The target was a DUF448 domain-containing protein from Oceanidesulfovibrio, possibly a single domain of it: MHDDARAETKRRVPERTCTVCRAKRPKSELLRFVAGEDGLVPDPKQILPGRGCYVCLHGECKSQLRQGHCRPRKRRG

The starting binder was an antibody Fv: VH: QVQLVESGGNVVQPGRSLRLSCTASGFTDSGSFMHWVRQAPDKGLEWVAIITSIGSRTFYADSVKGRFTISRDNSKDTLYLQMNSLRAEDTAVYYCAKTKIGNDFFFTMDVWGQGTTVTVSS VL: DIQMTQSPSTLSASVGDRVTITCRASQSVIIFVAWYQQKPGKAPKLLIYKISSLHSGVPSRFSGSGSGTEFTLTISGLQPDDFATYYCQQEWPPATFGQGTKVEIK

Predicted structure:
Amino acid sequence: MHDDARAETKRRVPERTCTVCRAKRPKSELLRFVAGEDGLVPDPKQILPGRGCYVCLHGECKSQLRQGHCRPRKRRG
Amino acid sequence: QVQLVESGGNVVQPGRSLRLSCTASGFTDSGSFMHWVRQAPDKGLEWVAIITSIGSRTFYADSVKGRFTISRDNSKDTLYLQMNSLRAEDTAVYYCAKTKIGNDFFFTMDVWGQGTTVTVSS
Amino acid sequence: DIQMTQSPSTLSASVGDRVTITCRASQSVIIFVAWYQQKPGKAPKLLIYKISSLHSGVPSRFSGSGSGTEFTLTISGLQPDDFATYYCQQEWPPATFGQGTKVEIK
């Protein structure tokens, strides 16, 4: 039995929180948006600069996404 | 009821430039994301570019990046496509289209103009 | 970029038939798909958005379904007005369209 060997090969996967259902999921299971002046801008390759906002890829969360789920961060005056 | 009307299509030689316009009428909501989509003769649809509702971001298909510029003037309800360094493969009917209200996050196009024809040939 | 492959390219059918058009995405994580109808010399017209939601004014004989990489448009009880070319579109940027399916009268 080589339980330690199996544990050592497990990779960490970056996780983010869905802004609709609040579940934590690997980034590969989420859609990314960036908050901008026009509201939310989709980021299909997850490469755009700025504050990211995530929603579940599967299920009903993406159909329930609204502008208010991902508010842009206000700049310090 | 929103209506979109394109103009500026023409017959031009390769390497030349054209500017297309798309004027919206009947629009009473906040601005929507706007698109250009083209269709070569006897071919399918190809997305070209999108601009956000106030123009803060733009995105382009790889086939036109660096040559085409999308812009808008919301005071005139007009969308533009500046096309530089035109090639034969840019020959198409060019449609402007509006993203469906409430789905701006997803590129659903619910109102389309009737198109303007660009022909690039020597 | 995500490529969409439609099948069949051409479909012959009679009024009253049930017609199914399939669209396959090149990647297993497609979010939403829209379907458009286009008649010769006319702009496309939106039928279905978010995979299965019927756009306002579209007859209920049109329906959409699918998940993952495979999506379908179904016309139950084909009418004379339905002879046209149909395009699927994946809605996640950059938006891409299928090659089209021409539905012809038999």

The site combined an acidic loop at Glu37 and Asp38, a hydrophobic surface including Leu31, Phe33, Leu40, Val41 and Pro42, and a partly helical stretch from Lys62 to Gln67. Initially, CDR-H2 held the acidic loop, CDR-H3 and CDR-L3 covered the hydrophobic surface, and CDR-L1 reached Lys62 and Ser63. Binder residues are prefixed VH or VL, with each chain numbered sequentially, and unprefixed residues belong to the target. All structures and effects on binding came from computational prediction, not laboratory measurement.

The first step swapped VH Gly55 to Arg, and in comparison to the starting design the variant showed a large predicted loss of affinity. The glycine had only grazed Asp38, and the arginine variant could not be placed reliably on the target. Although its charge complemented the acidic loop, arginine may have been too bulky or unsuited to the backbone shape that glycine allowed. The starting design remained the current lead.

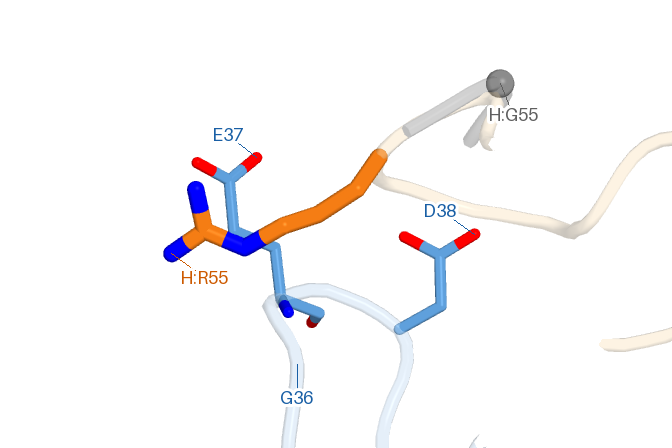
VH Gly55 to Arg, overlaid on the earlier pose near Gly36, Glu37 and Asp38, with the old side chain gray, the new one orange and target residues blue. Each close-up shows one of several predicted models, with close polar atoms joined by dashes; the text follows the consensus of the predictions, so the two can differ.

After VH Phe105 to Gly, predicted binding deteriorated. The ring had rested against Phe33, Leu40, Leu65, Arg66 and Gln67, whereas glycine made no persistent contact. Removing the side chain probably left hydrophobic surface uncovered and made CDR-H3 more flexible. The swap was dropped.

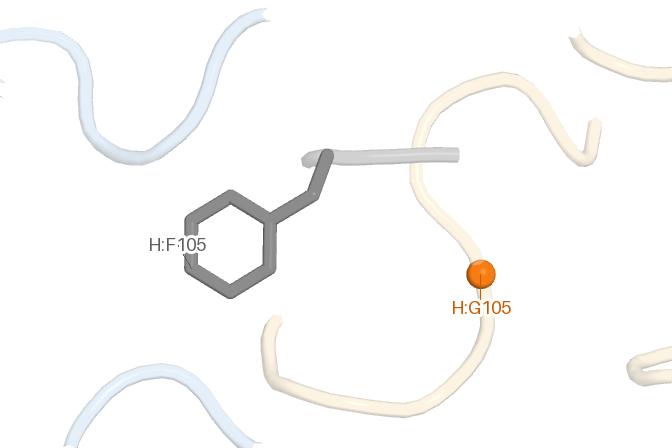
VH Phe105 to Gly, with the old binder overlaid on the new pose and no target residue near enough to be drawn.

When VH Thr52 to His was introduced, modelled binding declined sharply. Threonine had both hydrogen-bonded to Asp38 and packed against it, and with histidine no dependable pose emerged. An imidazole can also donate a hydrogen bond, but it probably could not fit the same space. Threonine was retained.

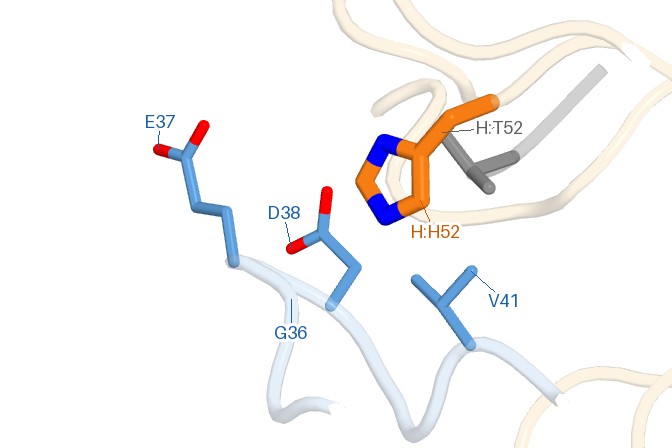
VH Thr52 to His near Gly36, Glu37, Asp38 and Val41.

Engineered together, VH Ser53 to Ile and VH Arg57 to Phe tightened predicted binding. The isoleucine kept serine's backbone hydrogen bond to Asp38, added one between the two main chains, and packed against that residue. Arginine had lain against Val41, while phenylalanine also reached Val34, Asp38, Leu48 and Pro49, a mostly nonpolar surface well suited to an aromatic ring. Nearby, VH Thr52 gained contact with Val41, and the VH Gly55 backbone bonded to Asp38. Neither swap could be credited alone, and both entered the current lead.

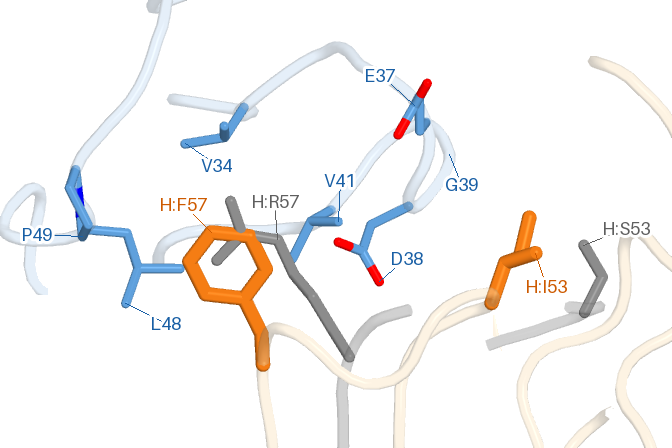
VH Ser53 to Ile and VH Arg57 to Phe among Val34, Asp38, Val41, Leu48 and Pro49.

For predicted binding, the pairing of VH Ile54 to Leu with VH Asn103 to Gly was neutral. Leucine reproduced the packing on Glu37 and Asp38 and the backbone bond to Asp38. Asparagine had only brushed Arg66 and Gln67, whereas glycine formed a main-chain hydrogen bond with Gln67. Meanwhile, VH Phe57 lost contact with Asp38. These small changes may have offset one another, and neither swap was kept.

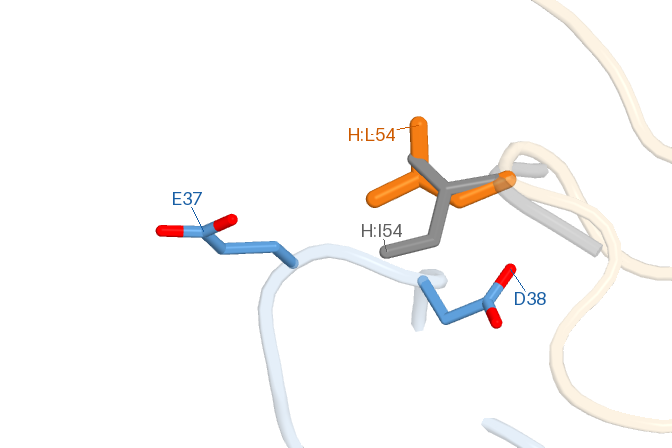
VH Ile54 to Leu beside Glu37 and Asp38.

The outcome of VL Pro93 to Gly was a large loss of computed binding. Proline had packed against Pro42 and Pro44, but glycine barely reached Pro44. Although VH Phe106 gained contact with Phe33, both VH Gly55 and VH Phe57 lost their hold on Asp38. The proline ring probably supplied a nonpolar surface and stiffened CDR-L3, and it was retained.

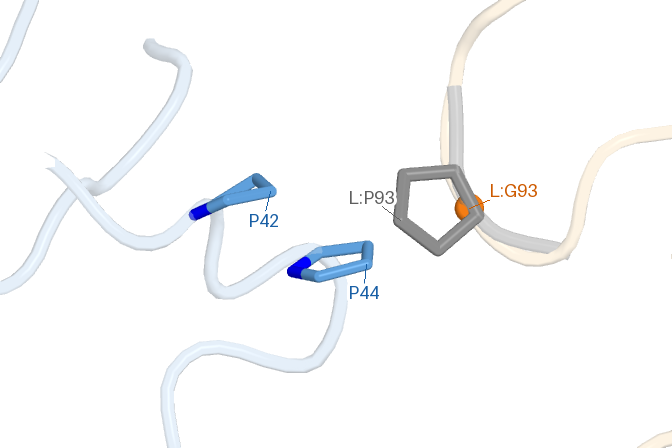
VL Pro93 to Gly opposite Pro42 and Pro44.

In comparison to the current lead, the binder carrying VH Thr52 to Asn showed a steep fall in predicted affinity. Threonine had bonded to Asp38 while packing on it and on Val41, and the asparagine variant found no well-defined pose. As with histidine, the ability to donate a hydrogen bond was apparently insufficient without threonine's compact shape. The swap was discarded.

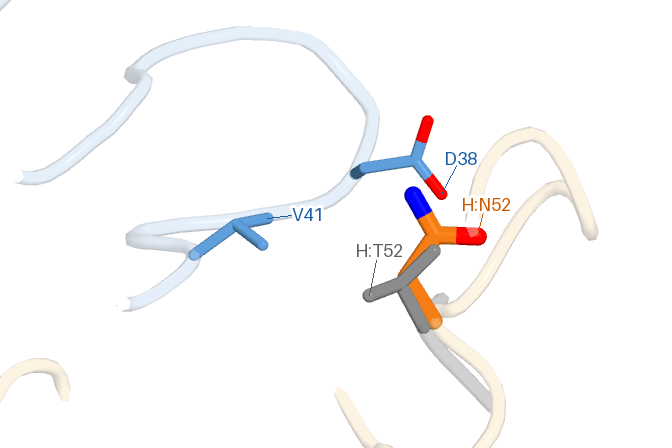
VH Thr52 to Asn, overlaid on the earlier pose beside Asp38 and Val41.

After VH Thr52 to His was combined with VH Phe59 to Tyr, modelled binding deteriorated severely. The threonine had engaged Asp38 and Val41, and the phenylalanine Val41 and Leu48, but the variant could not be positioned with confidence. Histidine alone had behaved similarly in the starting design, so little could be learned about the tyrosine. The current lead stood.

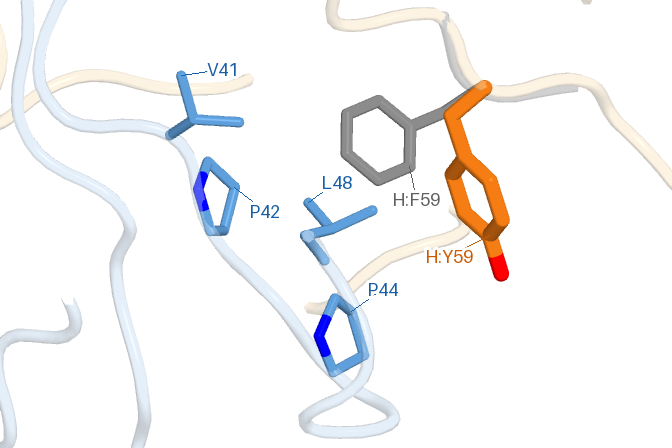
VH Phe59 to Tyr, overlaid on the earlier pose near Val41, Pro42, Pro44 and Leu48.

When VH Ser56 to Lys was introduced, predicted binding held steady. Serine had bonded to Asp38 through both side chain and backbone, while lysine kept only the backbone bond and formed no salt bridge. Contacts from VH Phe57 to Asp38 and from VH Phe59 to Leu48 also lapsed. The serine hydroxyl therefore appeared dispensable, but lysine offered no advantage and was not adopted.

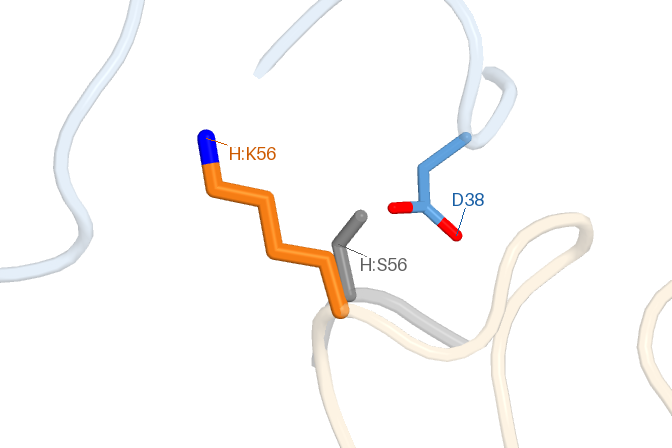
VH Ser56 to Lys beside Asp38.

Made together, VH Thr52 to Ser and VL Ile30 to Val loosened predicted binding. Serine preserved the hydrogen bond and packing with Asp38 but, lacking threonine's methyl group, no longer touched Val41. The isoleucine had packed on Leu31 and Leu57 and bonded to Lys62 through its backbone, whereas valine only skimmed Lys62. New contacts formed with Pro42, Pro44 and Leu57, while VH Ile53, Gly55 and Phe57 each lost a contact with Asp38. Either shortened side chain could have been responsible, and both swaps were dropped.

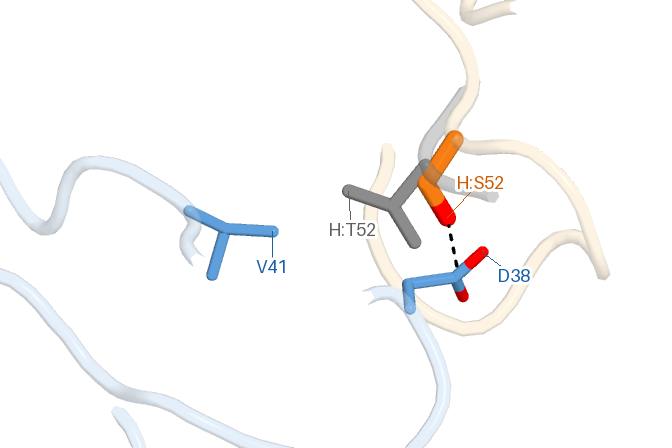
VH Thr52 to Ser beside Asp38 and Val41.

As far as computed binding went, VH Asn103 to His was neutral. Asparagine had made only glancing contact with Arg66 and Gln67, and histidine made none that lasted. Together with the earlier glycine variant, this suggested that the side chain contributed little in this lead. Asparagine stayed.

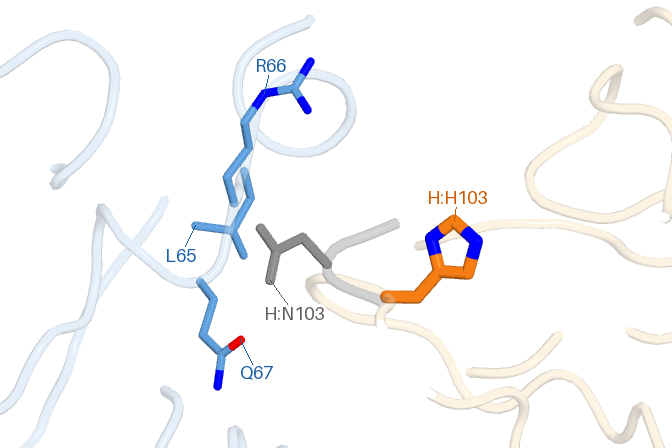
VH Asn103 to His near Leu65, Arg66 and Gln67.

The outcome of VH Ile54 to Asn with VH Phe59 to Trp was a large predicted loss of binding. Asparagine kept the backbone bond to Asp38 but gave up the packing on Glu37 and Asp38. Tryptophan retained Val41 but not Leu48, and VH Gly55 and Phe57 both disengaged from Asp38. The polar amide, the larger ring or both may have unsettled CDR-H2, and neither was carried forward.

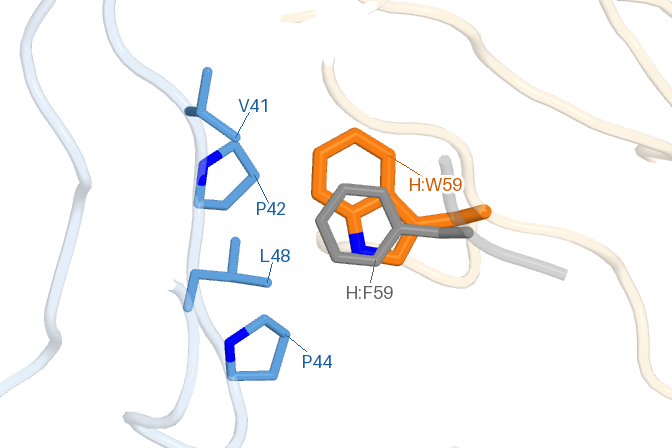
VH Phe59 to Trp near Val41, Pro42, Pro44 and Leu48.

Relative to the current lead, the binder carrying VH Ile54 to Met showed essentially no change in expected affinity. Methionine made the same contacts with Glu37 and Asp38, although VH Ile53 lost a backbone bond to Asp38. Like leucine, it suggested that nonpolar side chains of similar size were interchangeable here. Isoleucine was kept.

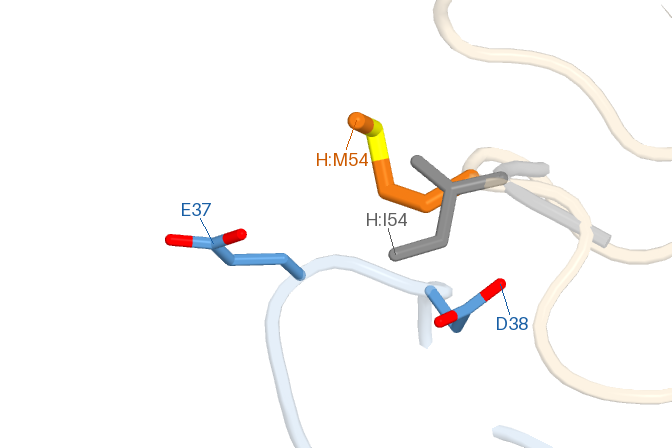
VH Ile54 to Met beside Glu37 and Asp38.

After VH Phe107 to Tyr, predicted binding improved. Phenylalanine had packed only on Pro42, while tyrosine also met Phe33 and hydrogen-bonded to the Leu40 backbone. The added hydroxyl probably anchored the ring to a polar main-chain group within an otherwise hydrophobic surface. This evidently outweighed lost contacts from VH Ile53 to Asp38, VH Phe59 to Leu48 and VL Phe32 to Ser63. The variant became the current lead.

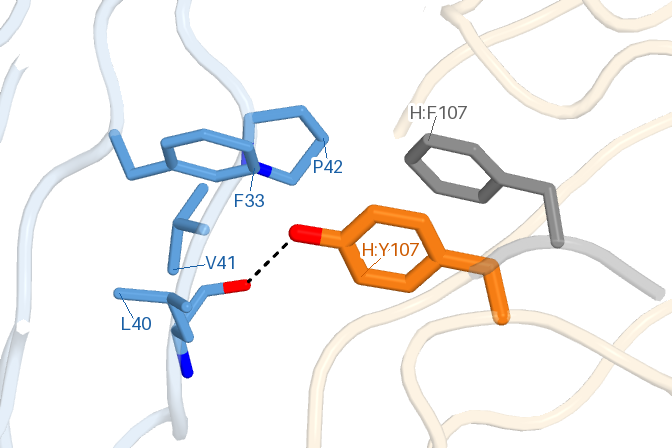
VH Phe107 to Tyr among Phe33, Leu40, Val41 and Pro42.

When VH Phe57 to Trp and VH Gly102 to Ile were introduced, modelled binding declined steeply. Tryptophan kept the contacts with Asp38, Val41 and Leu48 and added Pro49. Glycine had scarcely touched Gln67, and isoleucine made no stable contact. Elsewhere, VL Pro93 left Pro44, and VH Lys65 approached the like-charged Lys45. These changes did not clearly explain so large a loss, though a branched residue replacing glycine may have strained CDR-H3. Both swaps were dropped.

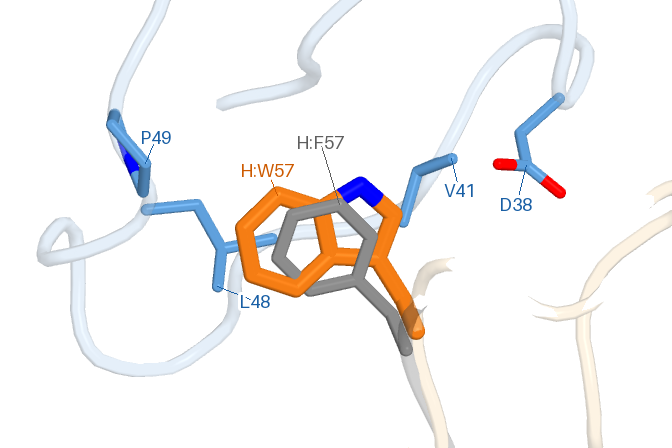
VH Phe57 to Trp near Asp38, Val41, Leu48 and Pro49.

Engineered into the current lead, VH Phe33 to Ile greatly loosened predicted binding. This CDR-H1 ring had lain against Gly39 and Val41, and isoleucine held neither. VH Ile53 and Phe57 also stopped packing on Asp38, and VH Lys65 again neared Lys45. Hydrophobicity alone seemed insufficient without the ring's reach and flat face, so phenylalanine was retained.

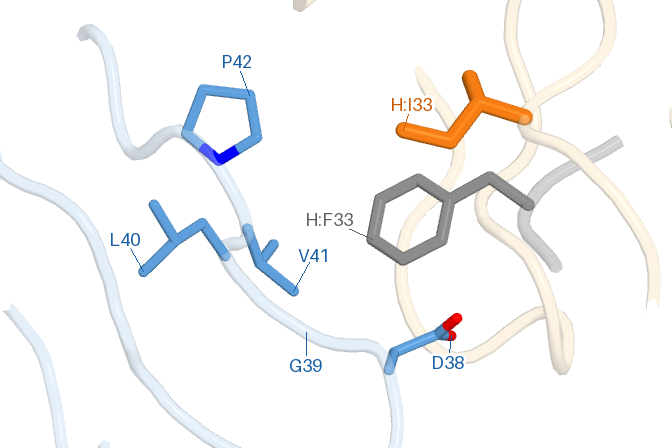
VH Phe33 to Ile near Asp38, Gly39 and Val41.

In terms of predicted binding, VH Asp104 to Asn together with VL Phe32 to Tyr was detrimental. Aspartate had formed a salt bridge with Arg66, whereas the uncharged asparagine only grazed Ser63 and Leu65. Phenylalanine had packed on Lys62, while tyrosine sat loosely by Lys62 and Ser63. The lost charge pair was a plausible cause, but the swaps were not tested separately, and neither was kept.

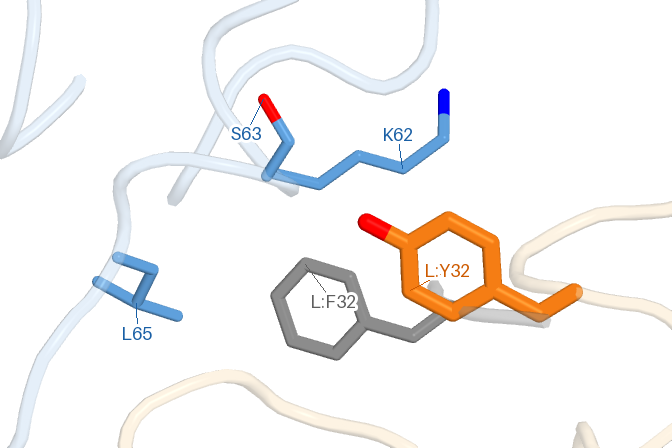
VL Phe32 to Tyr near Lys62, Ser63 and Leu65.

The best design overall carried VH Ser53 to Ile, Arg57 to Phe and Phe107 to Tyr. It was predicted to bind far better than the starting design, with moderate confidence in the modelled interface. Its sequence was: VH: QVQLVESGGNVVQPGRSLRLSCTASGFTDSGSFMHWVRQAPDKGLEWVAIITIIGSFTFYADSVKGRFTISRDNSKDTLYLQMNSLRAEDTAVYYCAKTKIGNDFFYTMDVWGQGTTVTVSS VL: DIQMTQSPSTLSASVGDRVTITCRASQSVIIFVAWYQQKPGKAPKLLIYKISSLHSGVPSRFSGSGSGTEFTLTISGLQPDDFATYYCQQEWPPATFGQGTKVEIK

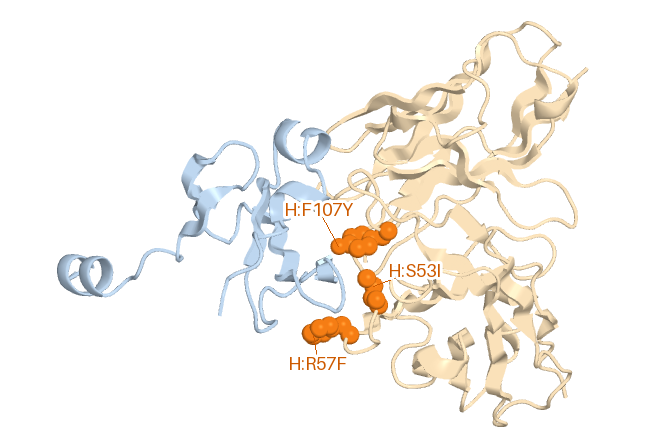
The final complex, with the target pale blue, the binder pale orange and side chains that differ from the start as orange spheres.

Overall, the predictions favored a CDR-H2 that surrounded Asp38 with hydrogen bonds, many from the backbone, using a compact threonine at VH 52 and glycine at VH 55. Isoleucine at VH 53 and phenylalanine at VH 57 were favored as a pair. VH 54 accepted medium-sized nonpolar residues, while VH 56 and 103 tolerated the replacements tried.

On the hydrophobic surface, the models favored rings: phenylalanine at VH 33 against Gly39 and Val41, tyrosine at VH 107 bonded to the Leu40 backbone, and proline at VL 93 against Pro42 and Pro44. VH Phe59 and VL Trp92 completed this cover. VH 105 preferred phenylalanine to glycine, although in the final model VH Phe106 occupied the patch around Phe33, Leu40 and Leu65. An aspartate at VH 104 facing Arg66 also appeared useful, on the evidence of a paired swap.

The predictions argued against bulkier residues at VH 52 and 55 and against removing the rings at VH 33, VH 105 and VL 93. Tryptophan at VH 57 or 59 was disfavored only in combination with other swaps. Neither positive side chain placed near the acidic loop improved predicted binding, which appeared to depend more on close fit than on added charge.